Tuning an antibody Fv against a STAS domain

The site posed a problem of mixed chemistry. Its largely helical surface set aromatic and aliphatic side chains among lysines, arginines and glutamates, so a binder had to cover greasy patches without leaving nearby charges short of water or partners. The target was a STAS domain-containing protein from Flavobacteriaceae.

Target sequence: MALKIKENNGIFEISGRLSSSNSFQVRKYFEVILKMKHYVRISLEQLDGMDIGSVFEFRALIMYAARRGRVVNFVGDENRRIRGAFLGAGVDLMSYNTMKVTS

Starting heavy (VH) and light (VL) chains: VH: EVQLQQSGAELVKPGASVKLSCKASGYTKNILLMYWVKQRPGQGPEWIGEIIPLLDETKFNEKFKSKATLTVDKSSSTAYIQLSSLTSEDSAVYYCSSIYFDEDEGRFRFYWGQGTTLTVSS VL: DVVMTQTPKFLLVSAGDRVTITCKASQSVDDELAWYQQKPGQSPKLLIYYANNRNTGVPDRFTGSGYGTDFTFTISAVQAEDLAVYFCQQSFSSPRTFGGGTKLEIK

A model of the two together, with the target as the first chain:
Amino acid sequence: MALKIKENNGIFEISGRLSSSNSFQVRKYFEVILKMKHYVRISLEQLDGMDIGSVFEFRALIMYAARRGRVVNFVGDENRRIRGAFLGAGVDLMSYNTMKVTS
Amino acid sequence: EVQLQQSGAELVKPGASVKLSCKASGYTKNILLMYWVKQRPGQGPEWIGEIIPLLDETKFNEKFKSKATLTVDKSSSTAYIQLSSLTSEDSAVYYCSSIYFDEDEGRFRFYWGQGTTLTVSS
Amino acid sequence: DVVMTQTPKFLLVSAGDRVTITCKASQSVDDELAWYQQKPGQSPKLLIYYANNRNTGVPDRFTGSGYGTDFTFTISAVQAEDLAVYFCQQSFSSPRTFGGGTKLEIK
């Protein structure tokens, strides 16, 4: 259940549970990475759980990246343990993989 | 908890180079970044640059790009700053600082070393 | 570089007074604004990060607020041990930059 972030071959894998207690800080973690990297891939495949607020934090991360001319891609959409949060939020993070936001 | 232990004070001559160290000990995993700050007496701090050890990526303040080289030895969790072609303008206290992500608490932790006094004197 | 204009530069107050320090950024830094305390002869100590998050072990009398360009740091009831120089610092843009500092003295 402890949150863990690992990087392997350019993919950041998050495991454990995302909730209101940690999701803001996790977004800020990746914002720090995006100051150094133009492209960040994040896998949600190993998450045990995710709440609606966490989905909104990750949407905010995508918008942050876009404002800086950078890209965040989310993968692991087949993870059934987090599907309820995406449905509840009405957000498909993978739909943003091709979106650009101009200033 | 992470503790940052910096190397001892240095007295060097103009024109020399010096390498200062900052060792992270205690809990050494999940350090997100380490950075260096210069502070001259009676002045505010200046950010020199930073390393994200996981990415082996650095970023510099352009003011220090030709003066400083930043490295990390990941096996010992030790960051280094090398200062070249020393002048009296380089006399200062040099601090290292780290941001670490505490996975158990899901939050950032922030640490500062005690500082290393560098004196450049003829 | 993002310029952080910190005011006031100097405060002389009595114990128990409310202290307010402001920082204005030359461009938006979102919430990436920190407040540091530096006592004489010591390294900086982080008090507030991401504009309003109190660091572990920091007393409740220290608070921060703001977003974008205008930031405020408050000590609700100053104590003698709060004698220090206080700095804001933005982390939004490279290079990270500090405000000019506020020297706080207690009567």

Residues were numbered sequentially along each chain, not by an antibody convention. All structures and binding effects were model predictions, and experiments might show otherwise.

In the starting design, which served as the first lead, the heavy chain lay over target L3, Y29, V32, I33 and M36. The light chain met target F24 and the positive charges of K28, K35 and R67.

Trial 1. Heavy F101V with heavy F108L was predicted to diminish binding sharply. In CDR-H3, heavy F101 had rested on target L3, Q25 and Y29, and heavy F108 on target Q25, K28 and Y29. Shrinking both may have removed too much cover around target Y29, but the variant had no reliable pose to confirm this.

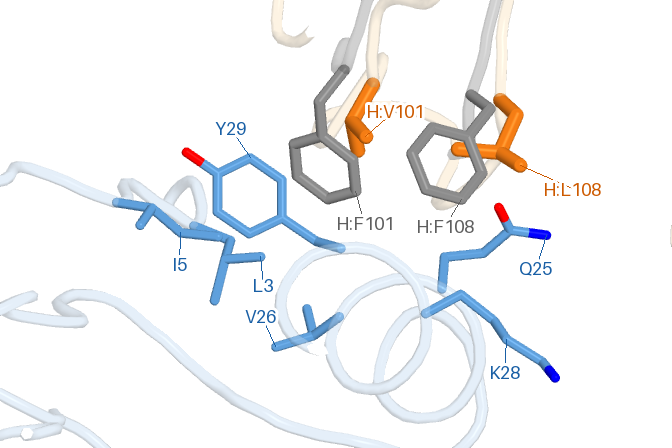
Heavy F101V and F108L laid onto the earlier pose near target L3, Q25, K28 and Y29, with old side chains gray, new ones orange and target residues blue. Throughout, dashed lines are the polar contacts of just the one model drawn; a bond that most other predictions lack is treated as absent in the text.

Trial 2. With heavy F101Y and light R96Y, predicted affinity decreased steeply. Tyrosine kept the ring at heavy 101 but added a hydroxyl, which might suit a greasy patch poorly. Light R96, in CDR-L3, had made no consistent target contact, though it could have supported the loops. No dependable pose emerged.

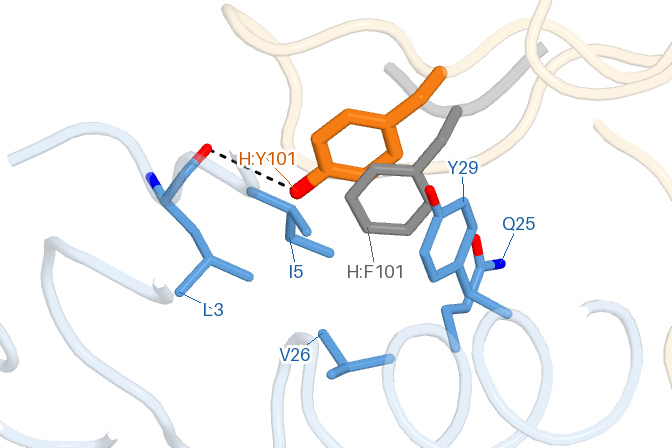
Heavy F101Y near target L3, I5, Q25, V26 and Y29.

Trial 3. Light E32Y plus light Y50R came out far behind in the prediction. Light E32, in CDR-L1, had formed a salt bridge with target K35 despite lying near target E31. Light Y50, in CDR-L2, had covered target F24 and K28. The pose was uncertain, but losing the bridge and bringing arginine toward a lysine were both plausible costs.

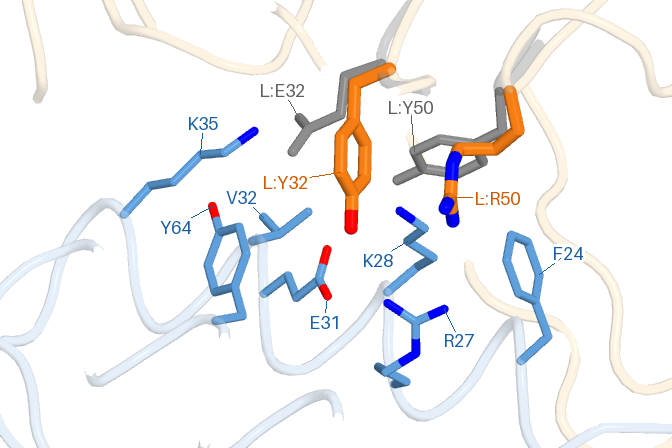
Light E32Y and Y50R laid onto the earlier pose near target F24, K28, E31 and K35.

Trial 4. Heavy I52L and light F92Y gave stronger predicted binding and became the current lead. In CDR-H2, leucine touched target I33 and M36 just as isoleucine had. Light Y92 kept its backbone hydrogen bond to target R68 but no longer packed against it. Elsewhere, heavy L33 reached target V32, while heavy E103 stopped packing on target L3 and heavy F108 on target Q25. A better hydrophobic fit was possible, though this mixed exchange singled out neither swap.

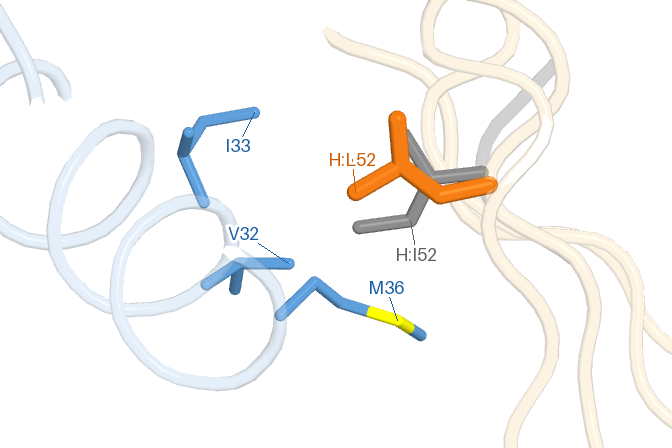
Heavy I52L beside target V32, I33 and M36.

Trial 5. Predicted affinity increased with light D30E and light N53R, and both were carried forward. The longer acid at light 30 preserved the salt bridge to target R67. In CDR-L2, light N53 had only grazed target F24, whereas arginine lay against it. Arginine's long chain and flat, charged tip suit an aromatic ring, which may have helped, although the swaps were not tested separately.

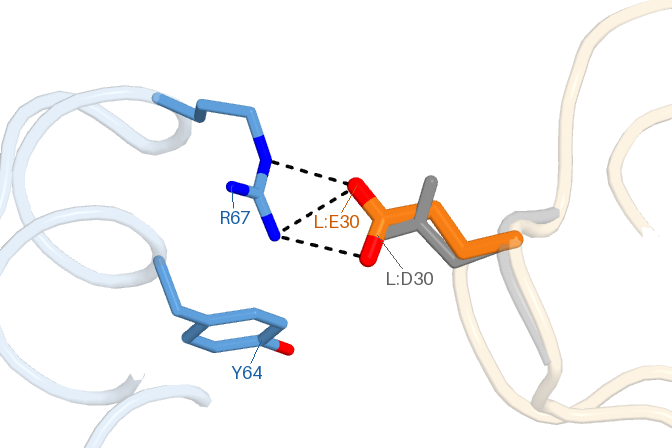
Light D30E beside target Y64 and R67.

Trial 6. The variant with heavy F108Q and light Y50W was expected to be a weaker binder than the current lead. It adopted a different pose. Heavy 108 left target Q25, K28 and Y29 to hydrogen-bond with the backbone of target G69, and light 50 moved from target F24 and K28 to H38. A polar amide or a bulkier ring may have fitted the original site poorly.

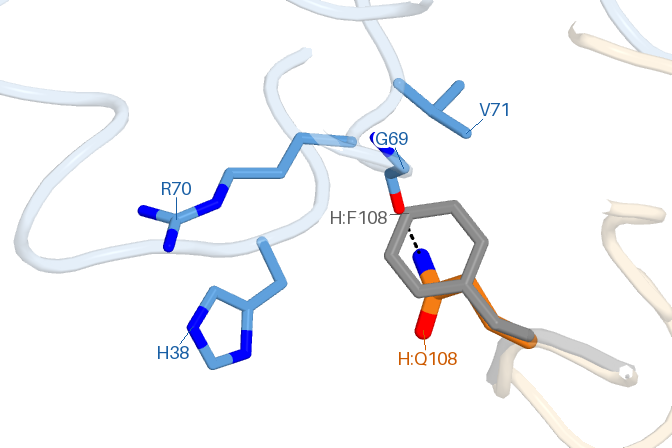
Heavy F108Q near target H38, G69 and R70, with the old binder laid onto the new pose.

Trial 7. Heavy F108E together with light S93R left predicted binding much weaker. The pose again changed, with heavy E108 hydrogen-bonding to target H38, touching G69 and forming a salt bridge with R70. Light 93 had no stable contact before or after. As with glutamine, new polar contacts apparently could not replace nonpolar packing on target K28 and Y29.

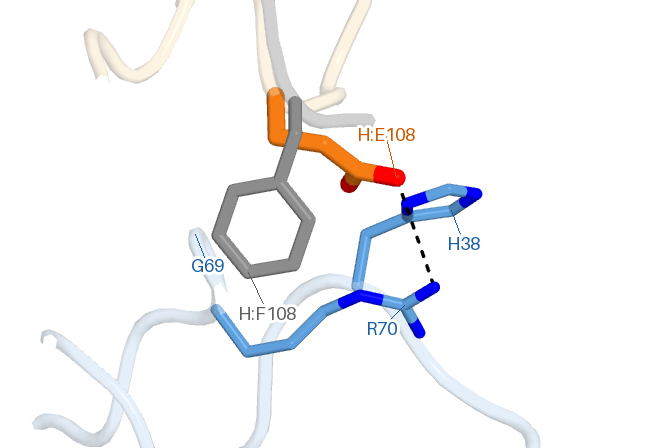
Heavy F108E near target H38, G69 and R70, with the old binder laid onto the new pose.

Trial 8. Swapping in heavy L54K and light D31S was predicted to diminish binding greatly. Heavy L54 had leaned on target strand residues E7 and F12, but lysine merely brushed target I5 and did not pair with E7. Serine gave up light D31's salt bridge to target K28. Heavy F108 and light Y49 also lost contact with target Q25, suggesting that the loosening spread.

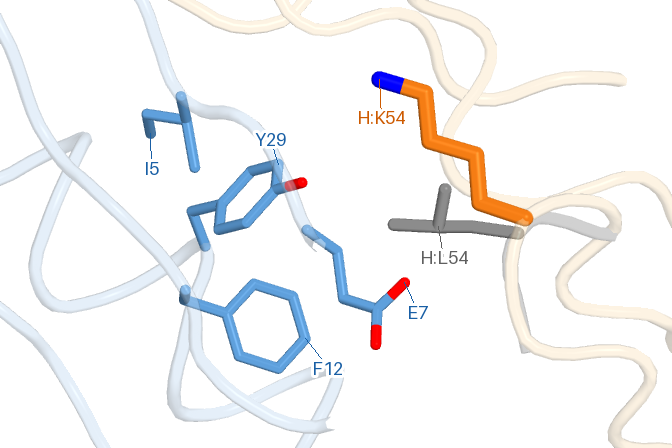
Heavy L54K near target I5, E7, F12 and Y29.

Trial 9. Heavy K29S with heavy F108L came out ahead in the prediction and became the current lead. Heavy 29, in CDR-H1, had no lasting target contact in either form. Heavy L108 retained the backbone hydrogen bond to target Q25 and the packing on K28 and Y29, so a ring seemed unnecessary there. Heavy E103 regained target L3 and added a backbone hydrogen bond to it, and heavy L32 reached target I33. Heavy L52, L54 and F101 lost their packing on target I33, F12 and Q25, respectively. Leucine's acceptability here pointed to heavy F101V, or the combination, as the problem in trial 1.

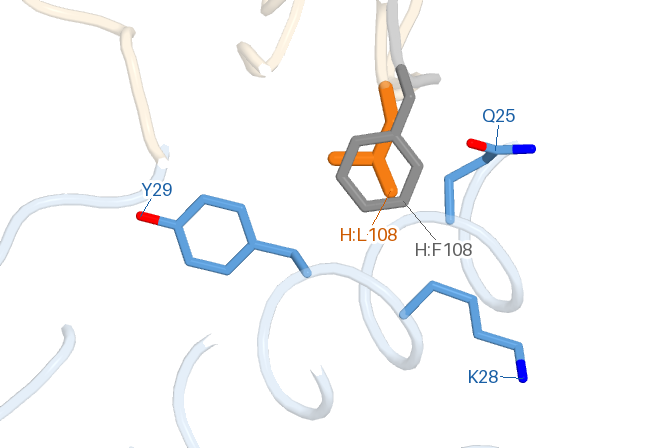
Heavy F108L beside target Q25, K28 and Y29.

Trial 10. Predicted affinity decreased with heavy R107F and light S91F. Heavy 107 still lay on target Q25, and light 91 kept its backbone hydrogen bond to target K35. Light E30 and E32 gained salt bridges to target R68, but light Y92 lost its hydrogen bond to that residue and light Y50 left target F24. The added rings may have nudged the light-chain loops out of a better arrangement.

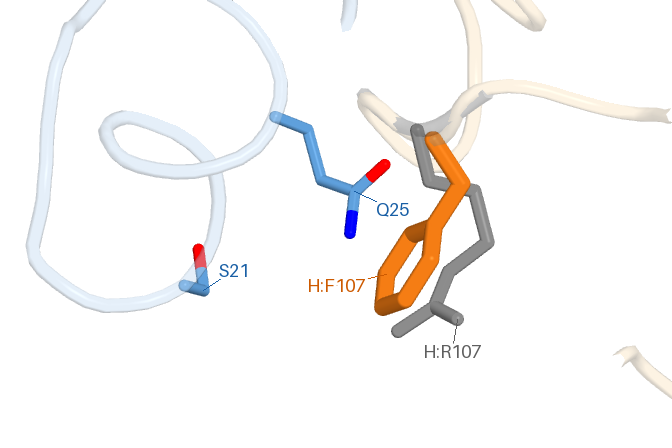
Heavy R107F near target S21 and Q25.

Trial 11. Heavy E50M and light E32L were expected to make a far weaker binder, and no pose could be trusted. Heavy E50 had touched target M36, seemingly a reasonable neighbor for methionine. Leucine, however, could supply neither light E32's salt bridge to target K35 nor the hydrogen bond it had by then formed with target Y64. With trial 3, this suggested that the acid mattered despite nearby target E31.

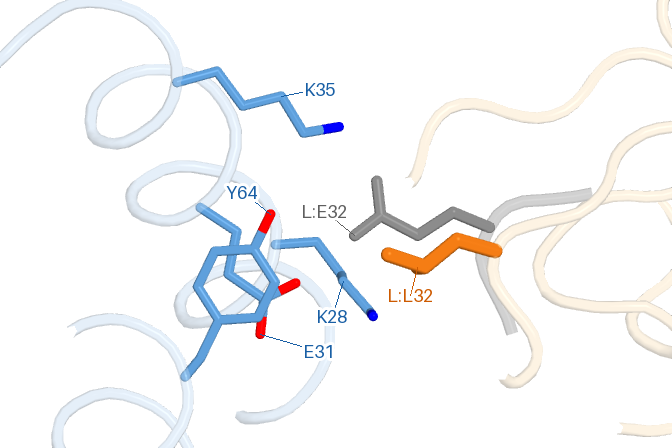
Light E32L laid onto the earlier pose near target K28, E31, K35 and Y64.

Trial 12. The pair heavy L54I and heavy F101E fell far behind in the prediction, again without a credible pose. Heavy L54 had rested on target E7, and isoleucine changed only its branching. Heavy F101 had been nestled among target L3, I5, V26 and Y29, where burying a carboxylate would probably be costly. Valine, tyrosine and glutamate had now all fared badly there, though always alongside another swap.

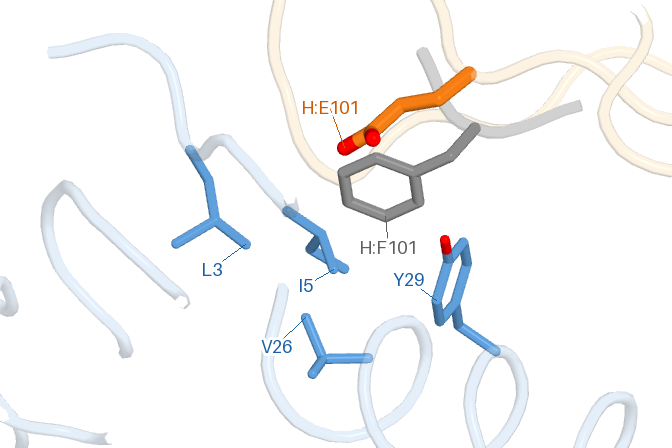
Heavy F101E laid onto the earlier pose near target L3, I5, V26 and Y29.

Trial 13. Heavy K59D with light Y49H left predicted binding about unchanged, and the current lead stayed. Aspartate still touched target M36 but lost the lysine's hydrogen bond to the backbone of target K35. In the light framework, histidine dropped the tyrosine's hydrogen bond to target Q25. These bonds may have been worth little because water could replace them.

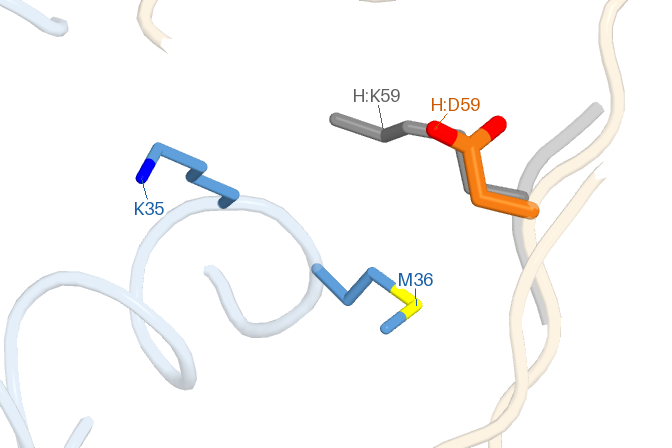
Heavy K59D beside target K35 and M36.

Trial 14. Predicted binding was weaker with heavy I99V and light E30P. Heavy I99, in CDR-H3, had scarcely reached target V32, and the shorter valine made no regular contact. Proline removed the salt bridge to target R67 and may also have constrained CDR-L1, making it the likelier cause.

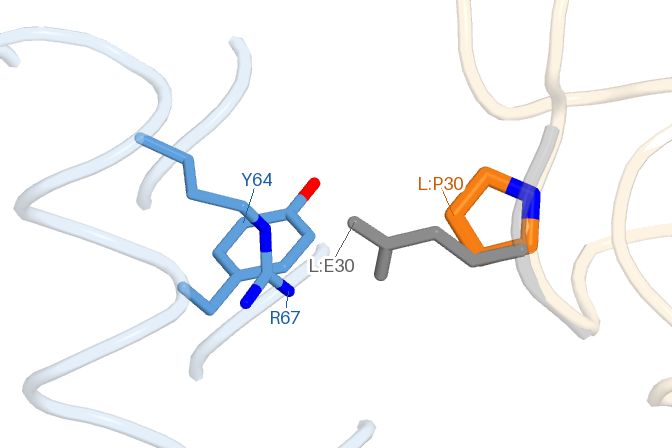
Light E30P near target Y64 and R67.

Trial 15. Heavy E103K plus light Y92R brought a large decrease in predicted affinity. Heavy E103 had lain along target L3 and K4, bonded backbone to backbone with L3, which lysine only skimmed. Light R92 lost the backbone hydrogen bond to target R68 and placed a like charge beside it. Both swaps added positive charge near basic target residues, so repulsion was a reasonable explanation.

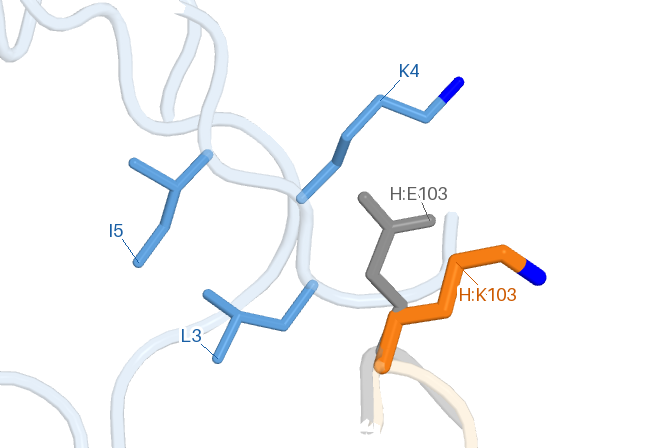
Heavy E103K near target L3, K4 and I5.

Trial 16. Heavy G106K and light R53W were predicted to diminish binding severely. The pose shifted: heavy 106, formerly just within reach of target S21, N22 and Q25, now held a positive charge near target R41, and light 53 traded target F24 for H38. Heavy L55, F101 and E103 lost their contact with target F12, contact with I5 and backbone bond to L3, respectively. Either larger side chain may have crowded the original fit.

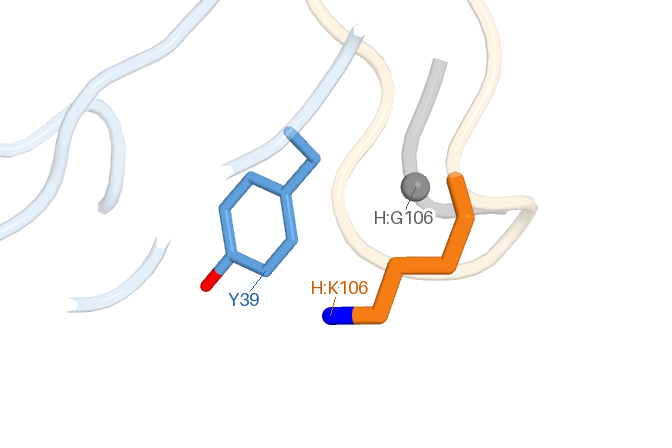
Heavy G106K near target Y39, with the old binder laid onto the new pose.

Trial 17. With heavy L55F and light E30K, the design was expected to be a much weaker binder. Heavy L55 had fitted against target E7, F12 and K37, where a ring may have been too bulky. Lysine at light 30 reversed the charge that had paired with target R67. Without a convincing pose, both explanations remained tentative.

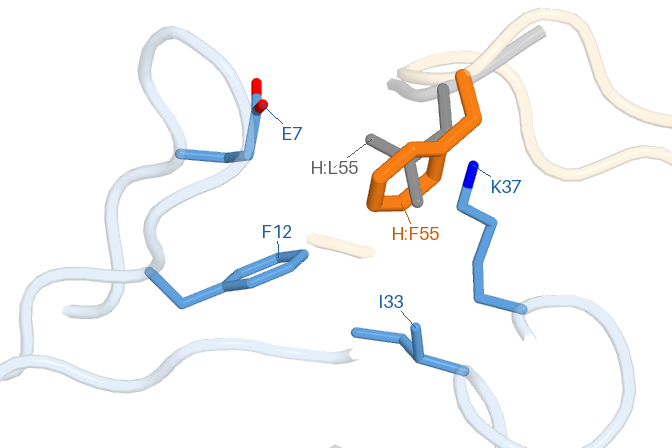
Heavy L55F laid onto the earlier pose near target E7, F12, I33 and K37.

The best design overall was the lead from trial 9, carrying heavy K29S, I52L and F108L and light D30E, N53R and F92Y. Its predicted binding was far stronger than that of the start, and its interface was modelled with confidence.

Final sequences: VH: EVQLQQSGAELVKPGASVKLSCKASGYTSNILLMYWVKQRPGQGPEWIGEILPLLDETKFNEKFKSKATLTVDKSSSTAYIQLSSLTSEDSAVYYCSSIYFDEDEGRLRFYWGQGTTLTVSS VL: DVVMTQTPKFLLVSAGDRVTITCKASQSVEDELAWYQQKPGQSPKLLIYYANRRNTGVPDRFTGSGYGTDFTFTISAVQAEDLAVYFCQQSYSSPRTFGGGTKLEIK

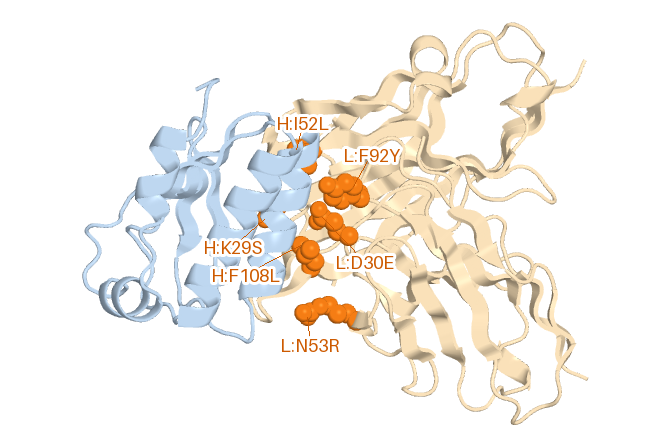
The final complex, with the target pale blue, the binder pale orange and side chains that differ from the start as orange spheres.

Because swaps came in pairs, preferences at single positions remained inferences. The predictions favored a nonpolar center: phenylalanine at heavy 101 among target L3, I5, V26 and Y29, a hydrophobic residue such as leucine at heavy 108 over target K28 and Y29, and leucines at heavy 32, 33, 52, 54 and 55 along target V32, I33, M36, E7 and F12. Around it they favored acids at light 30, 31 and 32 for target R67, K28 and K35, glutamate at heavy 103 beside target L3 and K4, light Y50 and R53 on target F24, and light Y92 at target R68. They disfavored polar side chains at heavy 101 and 108, loss of the light-chain acids, new positive charge facing basic target residues, and added bulk at heavy 106 or light 91.